# Designing an antibody Fv against RsfS

The target is the ribosomal silencing factor RsfS from Lentisphaerota, a member of a protein family that keeps the two ribosomal subunits from joining. The binding site spans a strand surface, the helices beside it and neighboring loops, mixing aromatic and aliphatic side chains with charged ones.

Target sequence: MSVKKEETKKALQKLNPQELASLCAEIAEDRKAENIIQLRMTELSSLADYFVLCTGNSEPHIRAISERIARDVRERTGKHARSVEGTPESKWMVIDLGDVIVHILSPEMRELYQIESLWGDAPKVDAVKKLKKASSRKKKSETAG

Starting Fv: VH: EVQLEQSGAELMKPGASVKISCKATGYTFTDYYIEWIKQRPGHSLEWIGEIDPEDGSTYYNEKVKGKVTFTADASSNTAYMQLSSLTSEDSAVYYCARIRGTSVYWGQGTTLTVSS VL: DIELTQSPATLSVTPGDSVSLSCRASQSVSFLLHWYQQKSHESPRLLIKYVPLLSSGIPSRFSGSGSGTDFTLSINSVETEDFGVYFCQQLLQYPATFGGGTKLDIK

Folding the sequences together gives this model.
């Protein structure tokens, strides 16, 4: 039977990009992903505010991590993945959650494409910040609209 | 689904100013940056800069500082690029694009011709 | 700014040939490199993202490889619809520069 009553008892969390990236990393860890790294991309690249990178050890494992992140983020926050790209067969899947992009790769793909070079020598536990700000961004007023 | 619809071709005189529009449909306008790209005939794509429609913040390629101004109107889901002090060097096709994330969408392009 | 140098500038081939197009960055862009195809009188189309990942709807005869500073777009058995100009773009840091393009022509 559906658990819709349980679902409606839980308030959806509103998460800023950093909190969403941390949730994705937590879910990946729960699904036994390895080498989980968060990178802050804000003010460095137009692609996202955060990347979350992790390793799955097999095609089914990569698929399972991907599906669990998309499901749990939706259930916890109401946010739907805008797209899920790549395939388990390509050993690299990407979940687009807007300000956060999750990359799930095999160990082979991380080595082959030098994924580690993105964060240089930064310790894995400090991976949330890797790239230095490339240039300053001009901001318009942030006063309430 | 996702569409970026640009304003029509422009024929302008040197020294004038022009404003090109890019209307977004099929997604939440404020969730994605709008990029602007220039392509002169027979040349490569040149990234001009971007605007975040949520707060109006901008980033400009240094090569075009003082030449372009980006704005966005969330009520009409439209981004704008204004080019000032036009010269023949500004004759090009200008694209808006949505590059953020994993899916990239391009407008159809707006041809600007600057001739005396 | 990170410069992207594409070679060759023009490549003339017969349908059925297999080709490789090069994109070289002036400094590492890690895996943050996209490839676009632009046909005559059209806006660019995303072919490949993050080096090897095919965009939705792109035929499997296209593939991307490389990392760091040296990247390759490969087309296995070129078809007549593949003729056009190919651009790489780096998205590691502002400004998000493009390469100069490689024109793929019919021989």
């Amino acid at each position: 039977m559906s658990v819709k009553k349980e679902e409606t008892k839980k308030a959806l969390q509103k998460l800023n990009p950093q909190e969403l990236a941390s949730l994705c990393a937590e879910i990946a860890e729960d699904r036994k992903a390895e080498n989980i790294i968060q990178l802050r991309m804000t003010e460095l690249s137009s692609l996202a505010d955060y990347f979350v990178l992790c390793t799955g050890n097999s095609e089914p494992h990569i698929r399972a991590i991907s599906e669990r992140i998309a499901r749990d983020v939706r259930e916890r926050t109401g946010k739907h993945a805008r797209s899920v790209e790549g395939t388990p067969e390509s050993k690299w899947m990407v979940i687009d959650l807007g300000d956060v992009i999750v990359h799930i790769l095999s160990p082979e793909m991380r080595e082959l494409y030098q994924i580690e070079s993105l964060w240089g020598d930064a310790p894995k536990v400090d991976a949330v910040k890797k790239l230095k700000k490339a240039s300053s961004r001009k901001k318009k007023s942030e006063t309430a609209g | 689904e996702v569409q970026l619809e640009q304003s029509g071709a422009e024929l302008m005189k040197p020294g004038a100013s022009v404003k090109i529009s890019c209307k977004a449909t099929g997604y939440t306008f404020t969730d994605y940056y709008i990029e602007w790209i220039k392509q002169r005939p027979g040349h490569s794509l040149e990234w001009i800069g971007e605007i975040d429609p949520e707060d109006g913040s901008t980033y400009y390629n240094e090569k075009v500082k003082g030449k372009v101004t980006f704005t966005a109107d969330a009520s009409s889901n439209t981004a704008y690029m204004q080019l000032s002090s036009l010269t023949s060097e500004d004759s090009a096709v200008y694209y808006c694009a949505r590059i953020r994330g994993t899916s990239v969408y391009w407008g159809q392009g707006t041809t600007l011709t600057v001739s005396s | 700014d990170i410069e992207l140098t594409q070679s060759p500038a023009t490549l003339s081939v017969t349908p059925g040939d297999s080709v490789s197009l090069s994109c070289r960055a002036s400094q590492s862009v890690s895996f943050l490199l996209h490839w676009y195809q632009q046909k005559s009188h059209e806006s660019p189309r995303l072919l490949i993202k993050y080096v090897p990942l095919l965009s939705s709807g792109i035929p499997s005869r296209f593939s991307g490889s490389g990392s760091g500073t040296d990247f390759t777009l490969s087309i296995n058995s070129v078809e007549t619809e593949d003729f056009g100009v190919y651009f790489c773009q780096q998205l590691l840091q502002y400004p998000a520069t493009f390469g100069g393009g490689t024109k793929l022509d019919i021989k």

Binder residues are marked HC (heavy chain) or LC (light chain), and unmarked residues belong to the target. Numbering runs sequentially along each chain. Every structure and outcome here is computed, and none has been checked by experiment. Each variant is compared with its parent, the best design up to that point.

## CDR-L1 and the HC loops

What happens when CDR-L1 takes the mutation LC F31S?

Prediction: Binding weakens sharply. In the parent, LC F31 rests against a largely nonpolar patch formed by F51, W92, H103, I115 and L118. The variant cannot be placed reliably on the target, so its contacts are unknown. A small, polar serine probably leaves this patch uncovered. The starting design remains the parent.

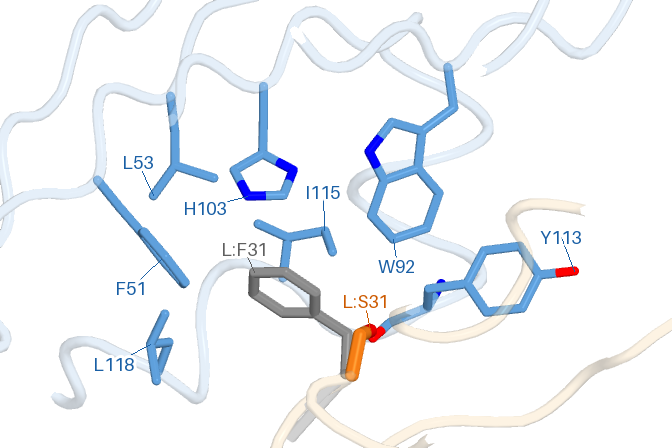
LC F31S is overlaid on the parent's pose near F51, W92, H103 and I115, with the old side chain gray, the new one orange and target residues blue. Only one of the repeated predictions is pictured each time, with dashes for its possible hydrogen bonds; the discussion ignores those that don't recur across predictions.

How does the Fv respond to HC T58Y in CDR-H2 together with HC G101W and HC T102Y in CDR-H3?

Prediction: This set greatly weakens binding and is dropped. In the parent, HC T58 and HC G101 make backbone hydrogen bonds with K138 and L47, respectively. HC T102 hydrogen-bonds to S83 and D96 and lies against E85 and V94. No dependable pose emerges for the variant. Bulky rings may crowd these close polar contacts, but this result cannot single out one mutation.

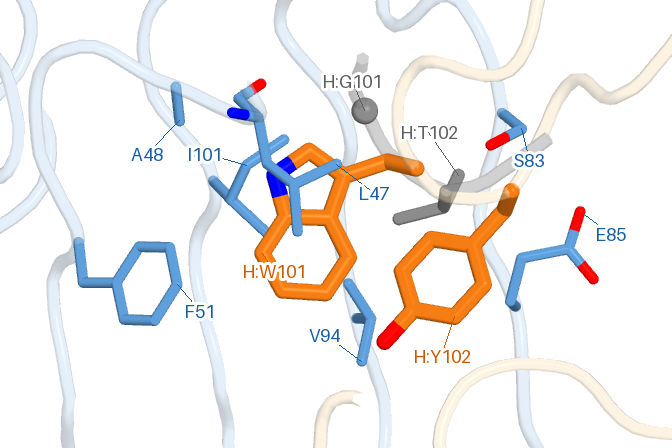
HC T102Y and HC G101W are shown with L47, A48, S83, E85 and V94.

## The LC loops and framework

What follows from combining LC V51S and LC P52F in CDR-L2 with LC Y94K in CDR-L3?

Prediction: The combination strengthens binding and becomes the parent. LC S51 touches Y113, as the valine did. LC F52 keeps the proline's contacts with W92 and Y113 and also reaches M109, which suits a larger hydrophobic side chain. LC K94 covers less of the E43–S46 loop than the tyrosine did, but holds the backbone hydrogen bond with L44.

Elsewhere, HC E50 gains a hydrogen bond to S46, and LC S67 swaps its bond to Q114 for one to the Y113 backbone. LC Y50 and LC L53 lose touch with W92. The credit belongs to the three mutations as a group.

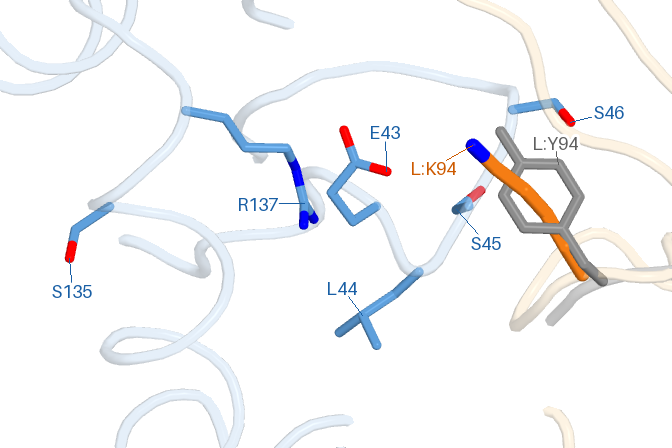
LC Y94K is shown beside E43, L44, S45 and S46.

What does LC F31M do in this parent?

Prediction: Binding stays about level, and the parent is kept. The phenylalanine contacts F51, L53, W92, H103, I115 and L118. Methionine retains W92 and shifts toward L112 and Y113, while LC S51, LC F52 and LC S67 lose interactions with Y113. A long, flexible, nonpolar side chain seems able to find an alternative fit that serine cannot.

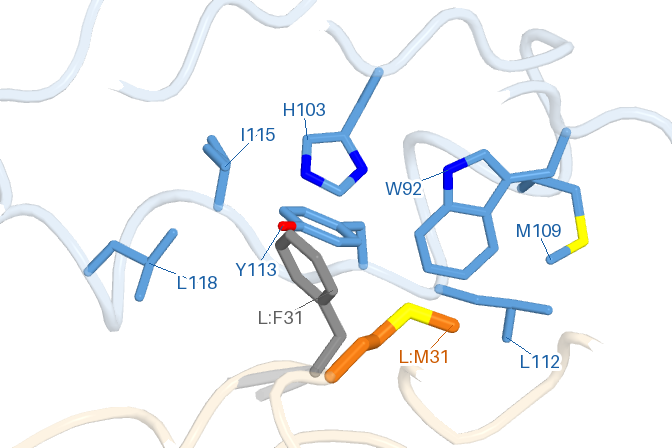
LC F31M is shown among W92, H103, L112, Y113 and I115.

What is the effect of the framework mutation LC K49D?

Prediction: A large loss of binding rules this variant out. LC K49 forms a salt bridge with E85, and with aspartate there the model finds no convincing placement. The likely reason is that a short, negative side chain both removes the attraction and faces a like charge. Framework residues can be part of the interface too.

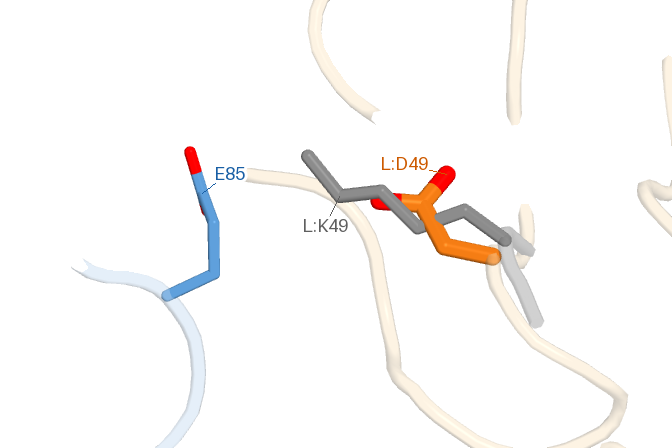
LC K49D is overlaid on the parent's pose next to E85.

## Around the target's E43–D49 loop

How does HC G101W fare alone?

Prediction: Binding is much weaker, so the glycine stays. HC G101 pairs its backbone with that of L47, whereas the tryptophan variant has no trustworthy pose. Glycine probably permits an approach too close for a large ring. This mutation is damaging by itself and could account for the earlier HC result, though that does not clear its two companions.

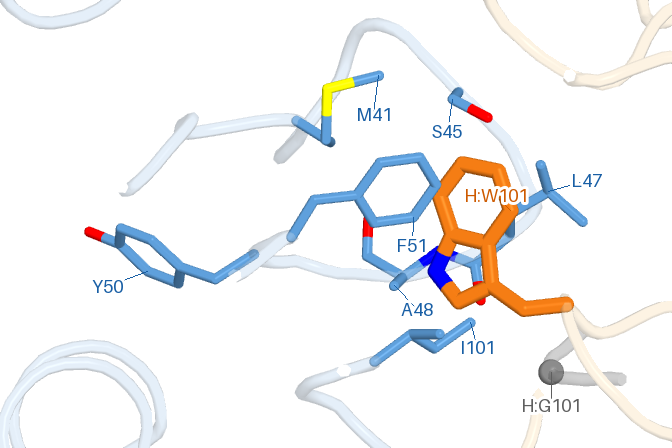
HC G101W is overlaid on the parent's pose near S45, L47, A48 and F51.

Where do LC F52L, LC L91G and LC K94Y together take the design?

Prediction: They weaken binding severely and are not carried forward. In the parent, LC F52 meets W92, M109 and Y113. LC L91 lies against L47 and bonds to S45 through its backbone, and LC K94 pairs with the L44 backbone. The variant's position is too uncertain to read contacts from. Tyrosine at LC 94 was compatible with the starting pose, so suspicion leans toward the lost hydrophobic bulk at LC 52 and LC 91, but neither change is isolated.

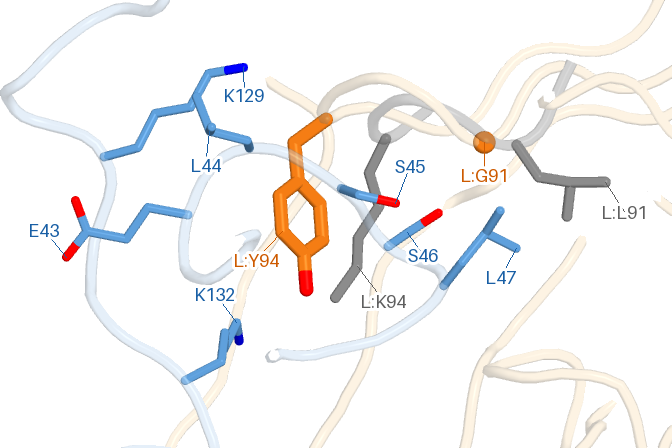
LC K94Y and LC L91G are shown along E43, L44, S45, S46 and L47.

What about HC T102S with LC S30A and LC K94F?

Prediction: Binding falls a long way, and the parent stands. HC S102 keeps the hydrogen bond to S83 and the backbone bond to D96, but loses the threonine's side-chain bond to D96 and its close fit against D96 and I101. LC A30 touches L118, as the serine did. LC F94 keeps the L44 backbone bond and spreads across E43–S46, while HC E50 still touches S46 but no longer bonds to it.

Lost hydrogen bonds may contribute, although these modest shifts do not fully explain so large a drop. Covering more of a loop does not guarantee a better design.

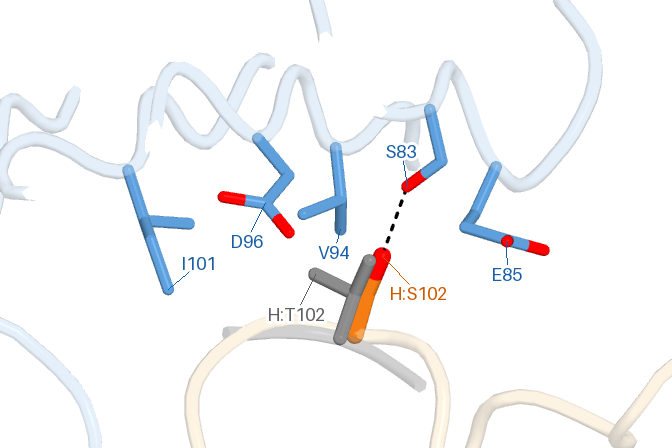
HC T102S is shown with S83, E85, D96 and I101.

## CDR-L1 and CDR-L2 on the aromatic patch

What changes with LC S51P in CDR-L2?

Prediction: Proline strengthens binding, and this variant takes over as the parent. Both residues touch Y113, so the local contact does not explain the gain. Farther away, LC S30 leaves L118 to lie against W119 and hydrogen-bond to it, and LC L92 also reaches W119. Hydrogen bonds from HC Y32 to R82 and from HC T102 to D96 are lost. Proline restricts the backbone and may subtly change how the light chain sits.

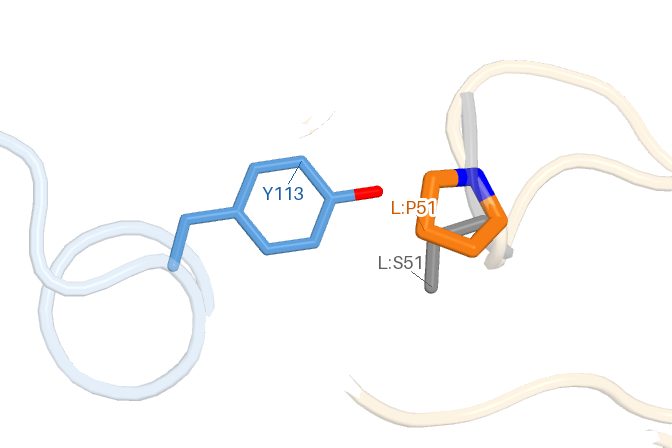
LC S51P is shown beside Y113.

Next door, what does LC Y50H do?

Prediction: Histidine weakens binding and is set aside. LC Y50 lies against V94 and H103, and its backbone bonds to Y113. The histidine only grazes H103. LC S30 also loses W119 and LC F52 loses M109, although HC T102 regains its bond to D96. A smaller, more polar ring probably fills this hydrophobic surface less well.

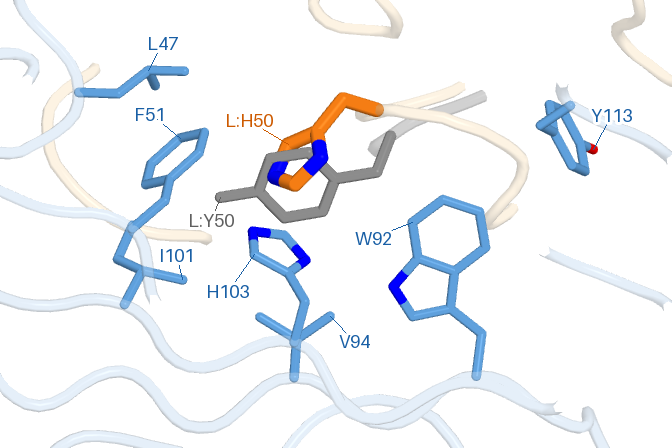
LC Y50H is shown with W92, V94, H103 and Y113.

How does LC S28N, in CDR-L1, affect the interface?

Prediction: Stronger binding makes this variant the parent. The serine hardly reaches L118, whereas asparagine settles against it and hydrogen-bonds to S117. HC T102 also recovers its bond to D96, and LC F52 gains contact with W92. The longer amide side chain appears to span a gap to the target's helix.

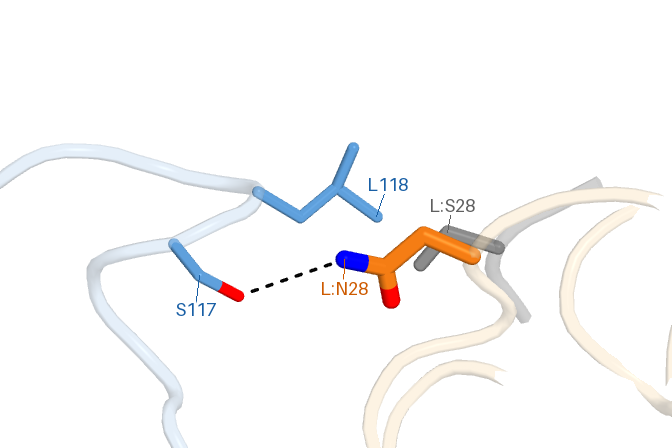
LC S28N is shown next to S117 and L118.

What comes of HC D52N in CDR-H2 combined with LC Y50F and LC P51S?

Prediction: Binding is essentially unchanged, so the mutations are not adopted. Neither residue at HC 52 makes a lasting target contact. In this parent's model, LC Y50 touches L47, F51, W92 and H103, and phenylalanine retains only H103. Proline and serine at LC 51 both just brush Y113. The contacts do not explain why giving up proline costs nothing evident here. Its benefit may depend on context, or the mutations may offset one another.

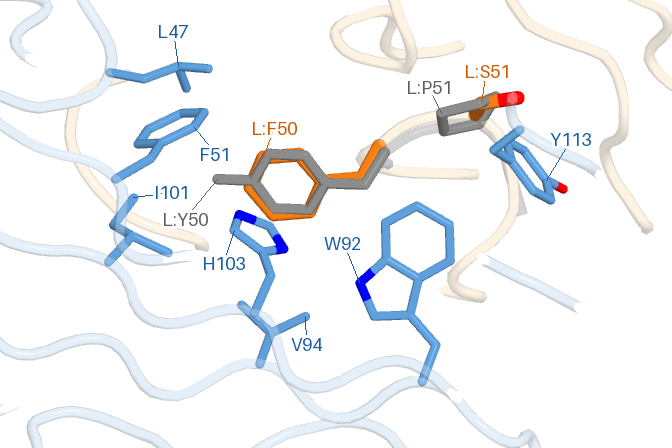
LC Y50F and LC P51S are shown with L47, F51, W92, H103 and Y113.

Back in CDR-L1, what is the result of LC F31I?

Prediction: Isoleucine weakens binding substantially, and the phenylalanine stays. The ring contacts F51, L53, H103 and I115, whereas isoleucine keeps I115 and moves toward W92 and Y113. LC S30 trades its hydrogen bond to W119 for one to the I115 backbone. HC D31 loses its salt bridge with R82, and HC R100 loses contact with L47.

Since methionine was tolerated in an earlier parent, hydrophobicity alone seems insufficient. A shorter side chain that branches near the backbone may lack the necessary reach or flexibility.

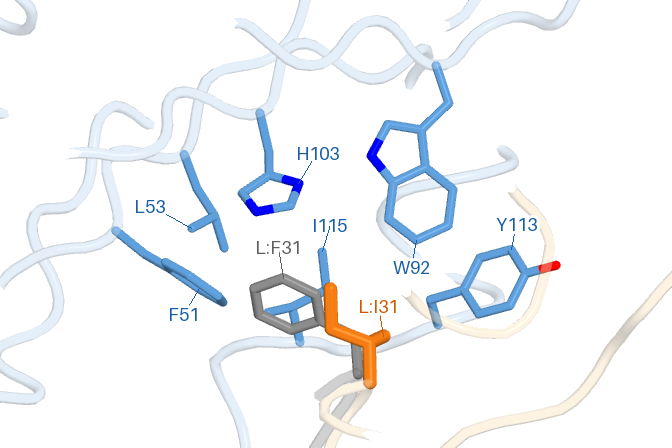
LC F31I is shown among F51, L53, W92, H103, Y113 and I115.

How does LC Y50F behave on its own?

Prediction: Binding neither strengthens nor weakens appreciably, and the parent is retained. Phenylalanine keeps L47 and H103 and touches V94 instead of F51 and W92, while LC S67 loses its bond to the Y113 backbone. Taken with the histidine result, this suggests that the six-membered ring matters more than the hydroxyl.

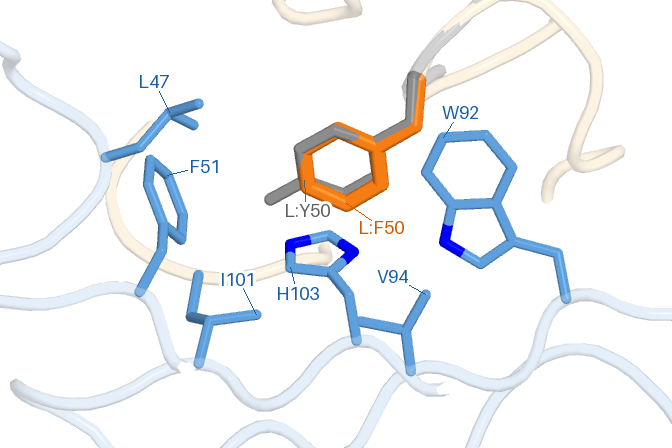
LC Y50F is shown with L47, F51, W92, V94 and H103.

## The whole interface

The best design is the variant that introduced LC S28N. Relative to the start, it carries LC S28N, LC V51P, LC P52F and LC Y94K, with an unchanged heavy chain. It is predicted to bind far more strongly than the starting Fv, and its interface is modelled with confidence.

Final Fv: VH: EVQLEQSGAELMKPGASVKISCKATGYTFTDYYIEWIKQRPGHSLEWIGEIDPEDGSTYYNEKVKGKVTFTADASSNTAYMQLSSLTSEDSAVYYCARIRGTSVYWGQGTTLTVSS VL: DIELTQSPATLSVTPGDSVSLSCRASQNVSFLLHWYQQKSHESPRLLIKYPFLLSSGIPSRFSGSGSGTDFTLSINSVETEDFGVYFCQQLLQKPATFGGGTKLDIK

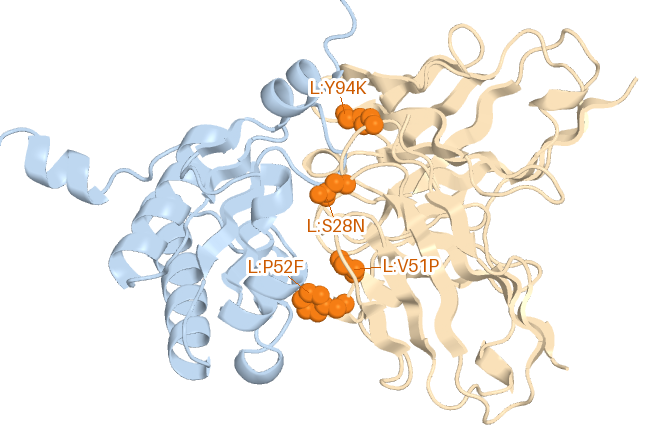
The final complex shows the target in pale blue and the binder in pale orange, with side chains that differ from the start as orange spheres.

So what does this target want from a binder? The predictions favor generous nonpolar side chains over the surface around F51, W92 and H103. That means phenylalanine at LC 31, with methionine a possible substitute, and tyrosine or phenylalanine at LC 50. They also favor LC N28 reaching S117 and, less consistently, proline at LC 51. LC F52 and LC K94 are supported only as part of a combination.

Around that patch, the predictions favor a positive charge at LC 49 opposite E85 and glycine at HC 101 against the L47 backbone. HC T102 and LC L91 are sensible to keep, though neither was changed alone. The salt bridges from HC R100 to D49 and D99, and from HC D31 to R82, also help carry the modelled interface, but those binder positions were never varied.

The predictions argue against serine or isoleucine at LC 31, histidine at LC 50, a negative charge at LC 49 and a bulky ring at HC 101.